A nanobody against Halanaerobium acylphosphatase

The starting design was a nanobody that laid its CDR1 and CDR3 loops across a helix and the neighbouring strands of an acylphosphatase from Halanaerobium.

Target: MTVKKVQKQIFISGRVQGVGFRAFCQKQASALKIKGWVKNLKDSRVEAVIEGKETNIRQMIKKLKKGPSFARVDNLKIIDRDLTGFNNFEIKY

Starting nanobody: QVQLVESGGGSVQAGGSLRLSCAASGSIEYIDEYGWFRQAPGKEREGVAALIVDSGSTYYADSVKGRFTVSLDNAKNTVYLQMNSLKPEDTALYYCAAAVVAAPGVPNEARVSYWGQGTQVTVSA

Modelled complex:
Amino acid sequence: MTVKKVQKQIFISGRVQGVGFRAFCQKQASALKIKGWVKNLKDSRVEAVIEGKETNIRQMIKKLKKGPSFARVDNLKIIDRDLTGFNNFEIKY
Amino acid sequence: QVQLVESGGGSVQAGGSLRLSCAASGSIEYIDEYGWFRQAPGKEREGVAALIVDSGSTYYADSVKGRFTVSLDNAKNTVYLQMNSLKPEDTALYYCAAAVVAAPGVPNEARVSYWGQGTQVTVSA
Repeated sequence: MTVKKVQKQIFISGRVQGVGFRAFCQKQASALKIKGWVKNLKDSRVEAVIEGKETNIRQMIKKLKKGPSFARVDNLKIIDRDLTGFNNFEIKY
Repeated sequence: QVQLVESGGGSVQAGGSLRLSCAASGSIEYIDEYGWFRQAPGKEREGVAALIVDSGSTYYADSVKGRFTVSLDNAKNTVYLQMNSLKPEDTALYYCAAAVVAAPGVPNEARVSYWGQGTQVTVSA
């Protein structure tokens, strides 16, 4: 069985800004060896690009569905992307 | 990406039955809920049925309870809507929908992550 690396672009809707969501993403990405970035969008969503082993990406998405304690996640939209080869996980401002 | 392709629409007489199909493909492992919506001419699109993938729990709008059944064939990645005892009021464009984040209850448009293009159902008096 071959372990596949994938990249997903994810848009997260709900009460997701001002609740520590980006710091939550960075902590989870570090634990799961996921690279990429996360930022707040002007339309109140959070956008994340996550790249890593497919099994770890699946775990990350489960975490994103819950978010940090004060978040309410209403929707995720997930888009497949080609690999970039990110070296870190960055909070973008 | 997730793609949803509906089929099985058509014309029937009142009292008849139809089964709609929705073939799901792409990154479907992240989908926690499938649902059916409908939009009659001149009306807002409304949720009619939902199925929670993990538990198999189903929810229905009051107007279709007892007549419609939503189901999922995991082997075929296909969602069905069995529609029995059809009424002229059921005439609408029917949409398959998928949500990454599930919730109990009649399907809610705000939670929909992916839409199908719709299939027409026409019920004659």

All structures were predicted, and every judgment about binding was computed from their interfaces rather than measured. Numbering runs sequentially along each chain and follows no antibody scheme.

In CDR1, Tyr30 rested against target Lys8, Arg58, Ile61 and Ile78, and Asp32 paired with target Lys65. CDR3 followed the target strand from Asp74 to Ile78, while framework Gln1 reached target Ile79 and Asp80. Each variant was built from the best design so far and compared with it.

The first mutation, Asp32→Asn, altered the residue salt-bridged to target Lys65. In silico, it lowered affinity. Asn32 only grazed the lysine, and the nanobody's Val100 lost its backbone hydrogen bond to it. A neutral amide probably held the positive charge less well than a carboxylate.

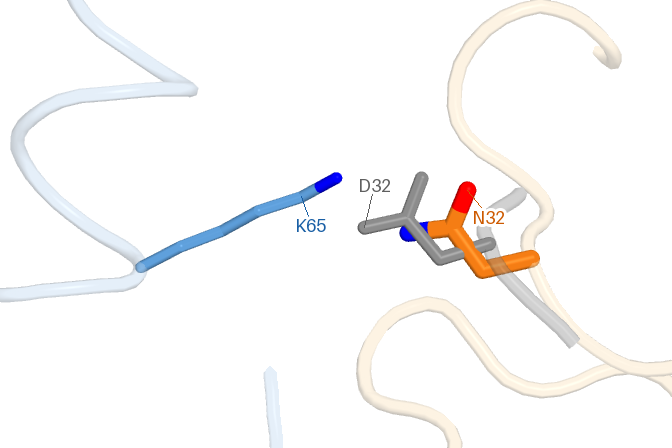
Asp32→Asn beside target Lys65, with the old side chain gray, the new one orange and the target blue. Here and below, any dashes link polar atoms that lie close in one sampled model; only those that persist from model to model count as bonds in the text.

Next came Tyr30→Val, Val101→Ile and Tyr114→Met. Besides its packing, Tyr30 had made a backbone hydrogen bond to target Lys65; Val101 had touched target Asp74 and Asn75, and Tyr114 had hydrogen-bonded to the backbone of target Ile78. The combination likely disfavored complex formation strongly. No reliable binding arrangement emerged. Losing two aromatic rings was a plausible cause, though no mutation was isolated.

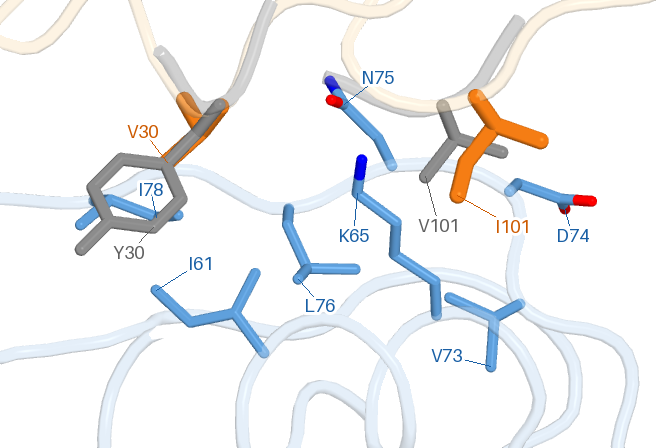
Val101→Ile and Tyr30→Val with target Ile61, Lys65, Asn75 and Ile78.

Arg111→Asn changed a CDR3 residue that only brushed target Asp74 and Asn75. Predicted binding was about the same, and the mutation was not kept. Asn111 hydrogen-bonded to the backbone of target Asp74, perhaps gaining little because such a bond replaces one to water.

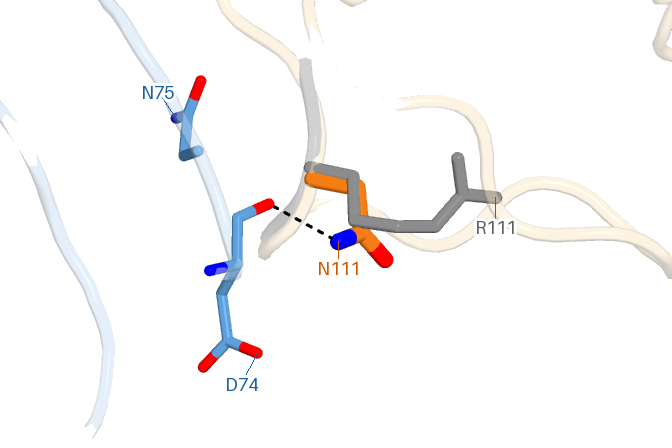
Arg111→Asn beside target Asp74 and Asn75.

Tyr30→Ser, Val100→Ile and Tyr114→Arg replaced the same two tyrosines, along with a valine lying against target Leu76 and Ile78. Computed affinity fell sharply. The nanobody could not be placed with confidence. Serine may have been too small to cover the helix, and arginine may have suited this lysine-rich surface poorly.

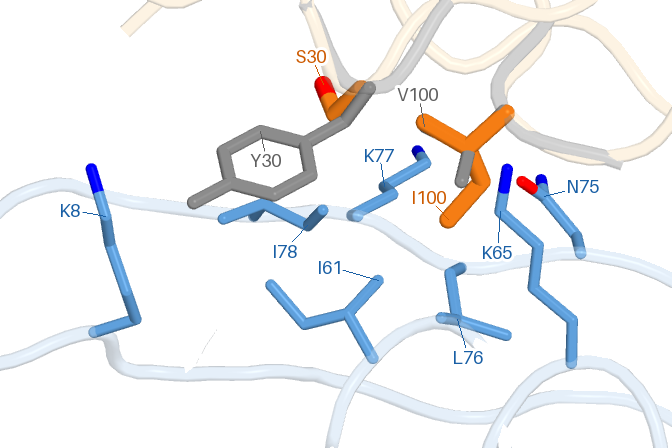
Tyr30→Ser and Val100→Ile, laid onto the earlier design's pose, with target Ile61, Leu76 and Ile78.

Ser27→Gly, Tyr30→Arg and Ala110→Asn changed the helix-facing tyrosine, a serine hydrogen-bonded to target Asp80, and an alanine whose backbone bonded to target Asn75. Complex formation was predicted to be much less favorable. The binding geometry became uncertain, possibly because Arg30 brought positive charge near target Lys8 and Arg58.

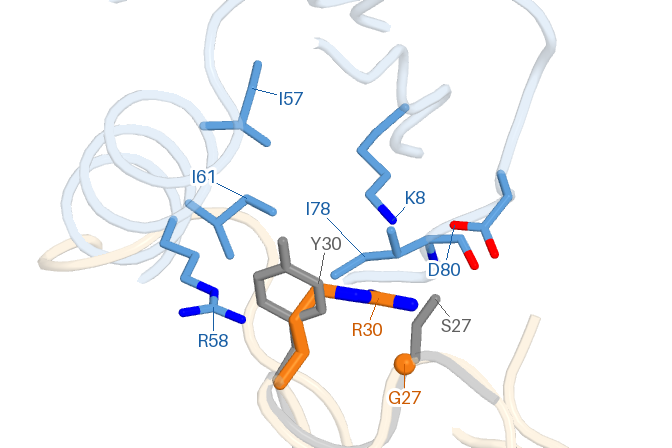
Tyr30→Arg and Ser27→Gly, laid onto the earlier design's pose, with target Lys8, Arg58 and Asp80.

Tyr30→Lys, made alone, replaced the ring lying over target Ile61 and Ile78. Modelled binding was far looser than for the starting design. Again no dependable pose appeared, and here position 30 alone was responsible. A hydrophobic patch rimmed by positive charges probably offered little to a flexible, positive side chain.

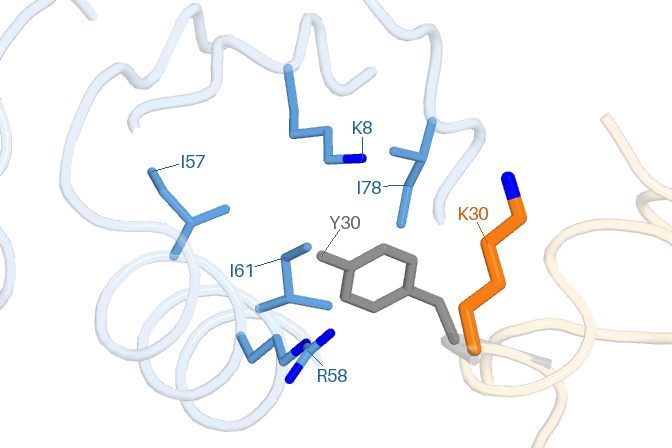
Tyr30→Lys with target Lys8, Ile57, Arg58, Ile61 and Ile78.

Glu29→Tyr, Tyr30→Phe and Val101→Ile came together. Glu29 had sat near the like charge of target Glu54, Tyr30 on the hydrophobic patch, and Val101 against target Asp74 and Asn75. In silico, affinity rose greatly, and this became the best design so far. Tyr29 leaned on target Arg58 and Ile61, Phe30 still covered target Ile61 and Ile78, and Ile101 additionally reached target Lys65, Val73 and Leu76. Val100 exchanged its hydrogen bond to target Lys65 for packing, and Ser27 lost its bond to target Asp80. Relieved repulsion and broader nonpolar contact probably outweighed these losses, although no single mutation could be credited.

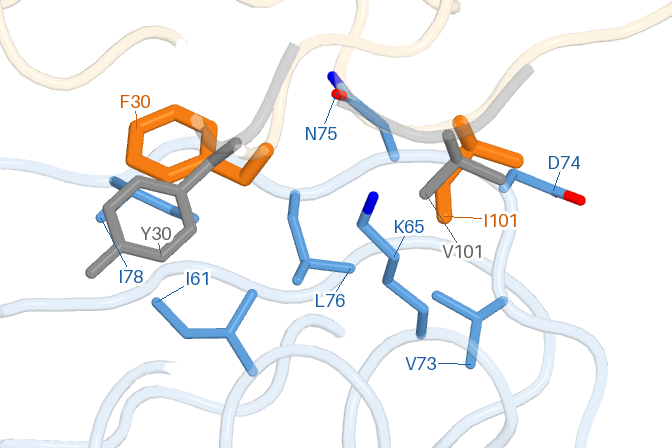
Val101→Ile and Tyr30→Phe with target Ile61, Lys65, Val73, Leu76 and Ile78.

On that background, Ser113→Tyr replaced a serine hydrogen-bonded to target Asn75 and the backbone of target Leu76. It likely disfavored complex formation heavily. Tyr113 found no lasting contact, and Gln1 no longer packed against target Ile79. Apparently a short side chain could place its hydroxyl against the strand where a long ring could not.

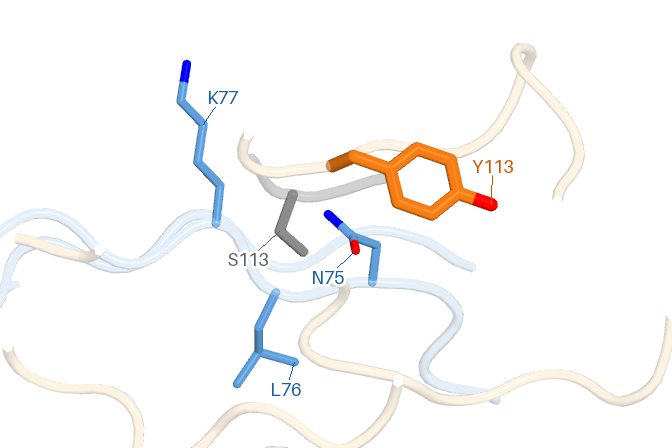
Ser113→Tyr beside target Asn75, Leu76 and Lys77.

Ser27→Tyr, Phe30→Leu and Ile101→Val altered a serine now only skimming target Lys8 and Asp80, the ring on the patch, and the isoleucine spanning helix and strand. The variant was predicted to bind far more loosely. Tyr27 met target Asp80 and Leu30 kept the ring's partners, but Val101 retreated to target Asp74 and Asn75. Despite added contacts elsewhere to target Lys65, Tyr29 lost target Ile61 and Ser113 lost its bond to target Leu76. The smaller side chains at 30 and 101 may have filled the interface less well.

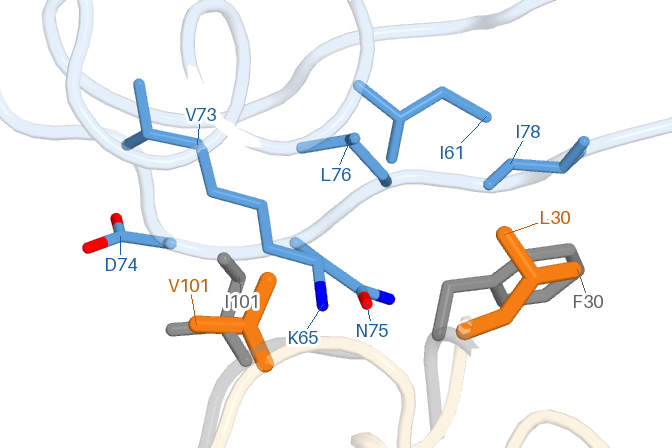
Ile101→Val and Phe30→Leu with target Ile61, Asp74, Asn75 and Ile78.

Phe30→Tyr, Val100→Pro and Ile101→Val restored two starting residues and changed the valine nestled against target Lys65, Leu76 and Ile78. Computed affinity dropped steeply. No trustworthy pose remained. Proline, which restricts the backbone and lacks an amide hydrogen, may have distorted CDR3, though the reversions could also have contributed.

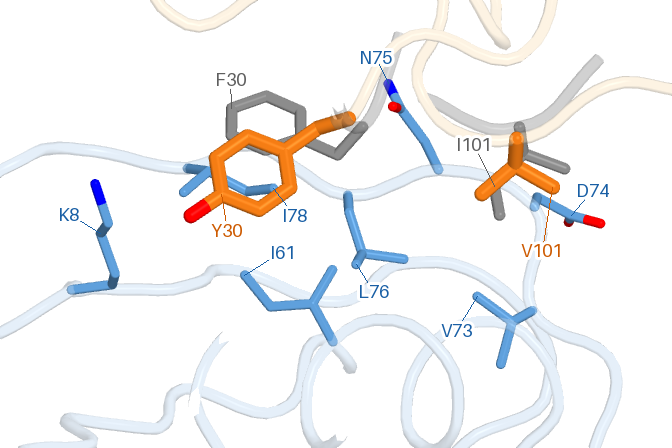
Ile101→Val and Phe30→Tyr with target Lys8, Ile61, Asn75 and Ile78.

In Tyr29→Lys, Val112→Ala and Ser113→His, the tyrosine had covered target Arg58 and Ile61, the valine had hardly reached target Asn75, and the serine had bonded to the strand. Together they likely made complex formation much less favorable. The model gave no clear placement. Repulsion from target Arg58 and crowding at position 113 were both possible reasons.

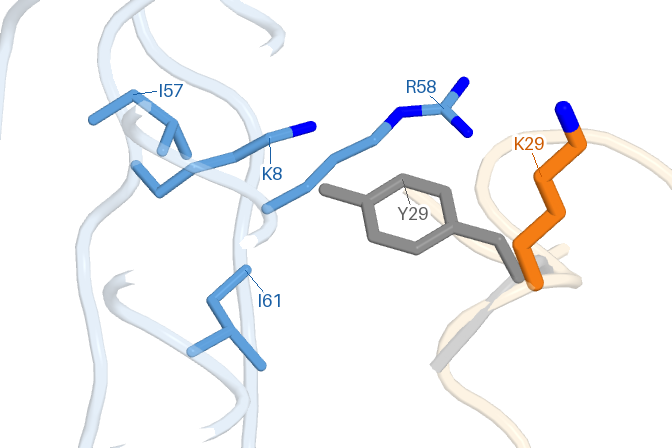
Tyr29→Lys, laid onto the earlier design's pose, with target Lys8, Ile57, Arg58 and Ile61.

Tyr29→Gly, Val100→His and Ile101→Phe changed the tyrosine on the target helix and both CDR3 residues against target Lys65 and Leu76. Predicted binding was looser than for the best design so far. Gly29 made only a backbone hydrogen bond to target Arg58, His100 hydrogen-bonded to target Lys65 and Ile78, and Phe101 kept the isoleucine's partners. Phe30 spread onto target Lys8 and Arg58, but it and Ser113 each lost a hydrogen bond. The gains perhaps failed to repay those bonds and the missing ring at 29.

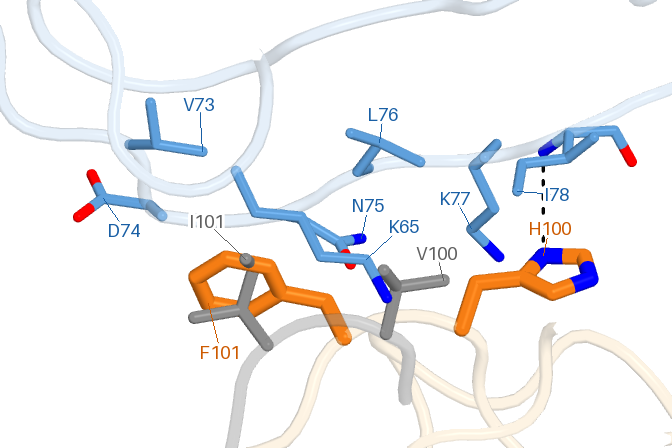
Ile101→Phe and Val100→His with target Lys65 and Val73 through Ile78.

Tyr29→Asp, Ile101→Ala and Arg111→Gln replaced packing residues on the target's helix and strand, plus the arginine at the edge of target Asp74 and Asn75. In silico, affinity was far lower. The binding mode was left unresolved. Alanine presumably gave up packing, and aspartate may have revived the repulsion from target Glu54.

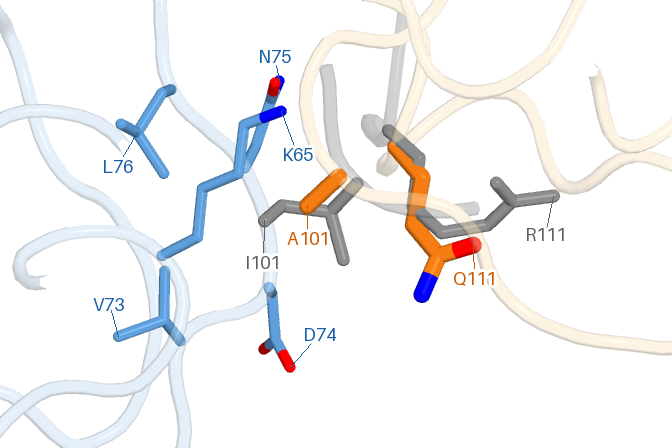
Ile101→Ala and Arg111→Gln with target Lys65 and Val73 through Leu76.

Val112→His changed only the valine that glanced off target Asn75. It likely favored complex formation, and it was carried forward. His112 itself made no persistent target contact, while neighbouring Ser113 gained packing against target Lys77. The loop may have settled differently, but the contacts did not fully explain the gain.

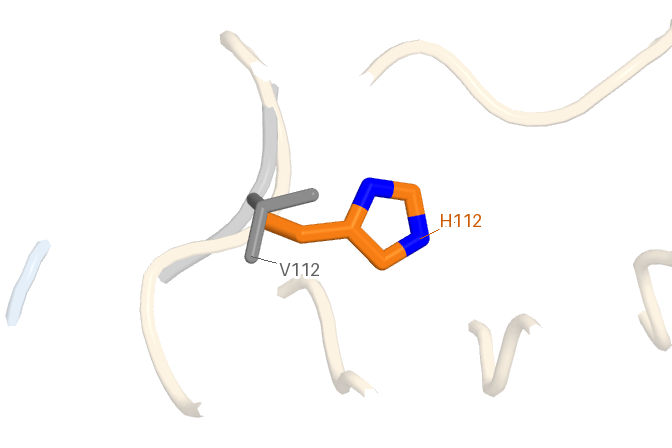
Val112→His, with no target residue close enough to be drawn.

Phe30→Tyr, Ile101→Glu and Tyr114→Phe altered the ring on the patch, the isoleucine against target Lys65 and Asp74 through Leu76, and the tyrosine bonded to target Ile78. Modelled binding was much looser. No convincing pose was found. Glutamate may have been repelled by target Asp74, and Phe114 lacked a hydroxyl for hydrogen bonding.

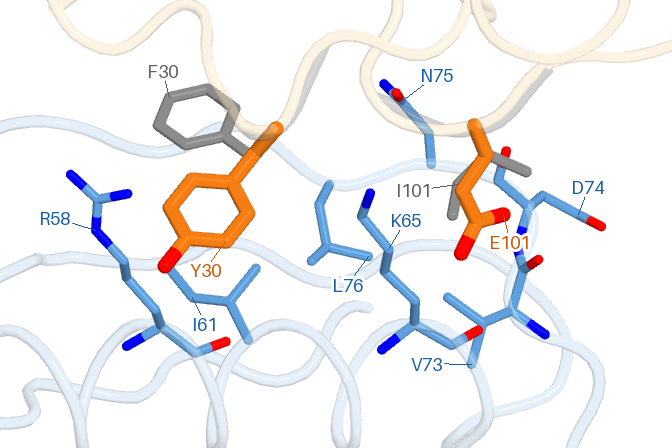
Phe30→Tyr and Ile101→Glu, laid onto the earlier design's pose, with target Arg58, Ile61, Lys65 and Asp74.

Val100→Ile, Ile101→Tyr and Ser113→Tyr enlarged three residues that all contacted target Leu76. Computed affinity fell greatly. The nanobody had no well-defined position. Tyr113 had already been costly alone and probably contributed here, leaving the effects of the other two unknown.

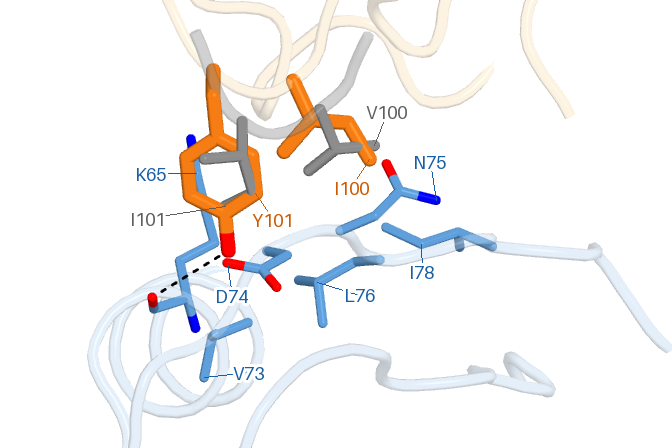
Ile101→Tyr and Val100→Ile with target Lys65, Asn75, Leu76 and Ile78.

The best design overall carried Glu29→Tyr, Tyr30→Phe, Val101→Ile and Val112→His. It had a confidently modelled interface and was predicted to bind far better than the start.

Final nanobody: QVQLVESGGGSVQAGGSLRLSCAASGSIYFIDEYGWFRQAPGKEREGVAALIVDSGSTYYADSVKGRFTVSLDNAKNTVYLQMNSLKPEDTALYYCAAAVIAAPGVPNEARHSYWGQGTQVTVSA

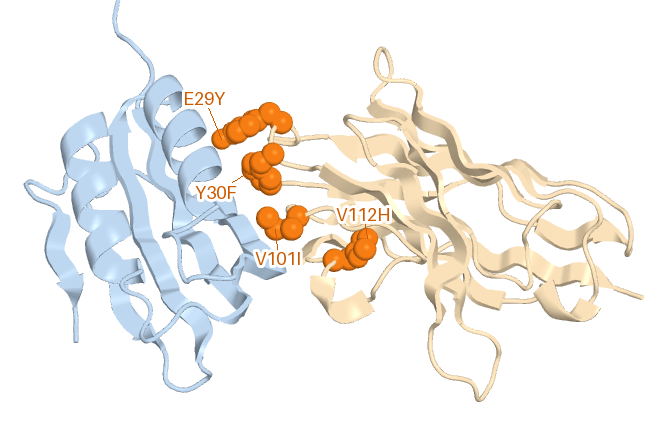
The final complex, with the target pale blue, the nanobody pale orange and side chains that differ from the start as orange spheres.

The predictions favored a binder that covered target Ile61, Leu76 and Ile78 with nonpolar groups: aromatic Tyr29 and Phe30 at the helix, and branched Val100 and Ile101 toward the strand, although these were mostly tested in combination. Around that core they favored a negative charge at 32 for target Lys65 and a small hydroxyl side chain at 113 for target Asn75 and Leu76. Tyr114 and Gln1 supplied further hydrogen bonds to the target backbone, and histidine at 112 seemed to help indirectly. The predictions disfavored lysine at 30, neutral asparagine at 32 and a bulky ring at 113. Less certainly, they argued against charged or small residues at 29 and 101, smaller side chains at 30, and proline at 100.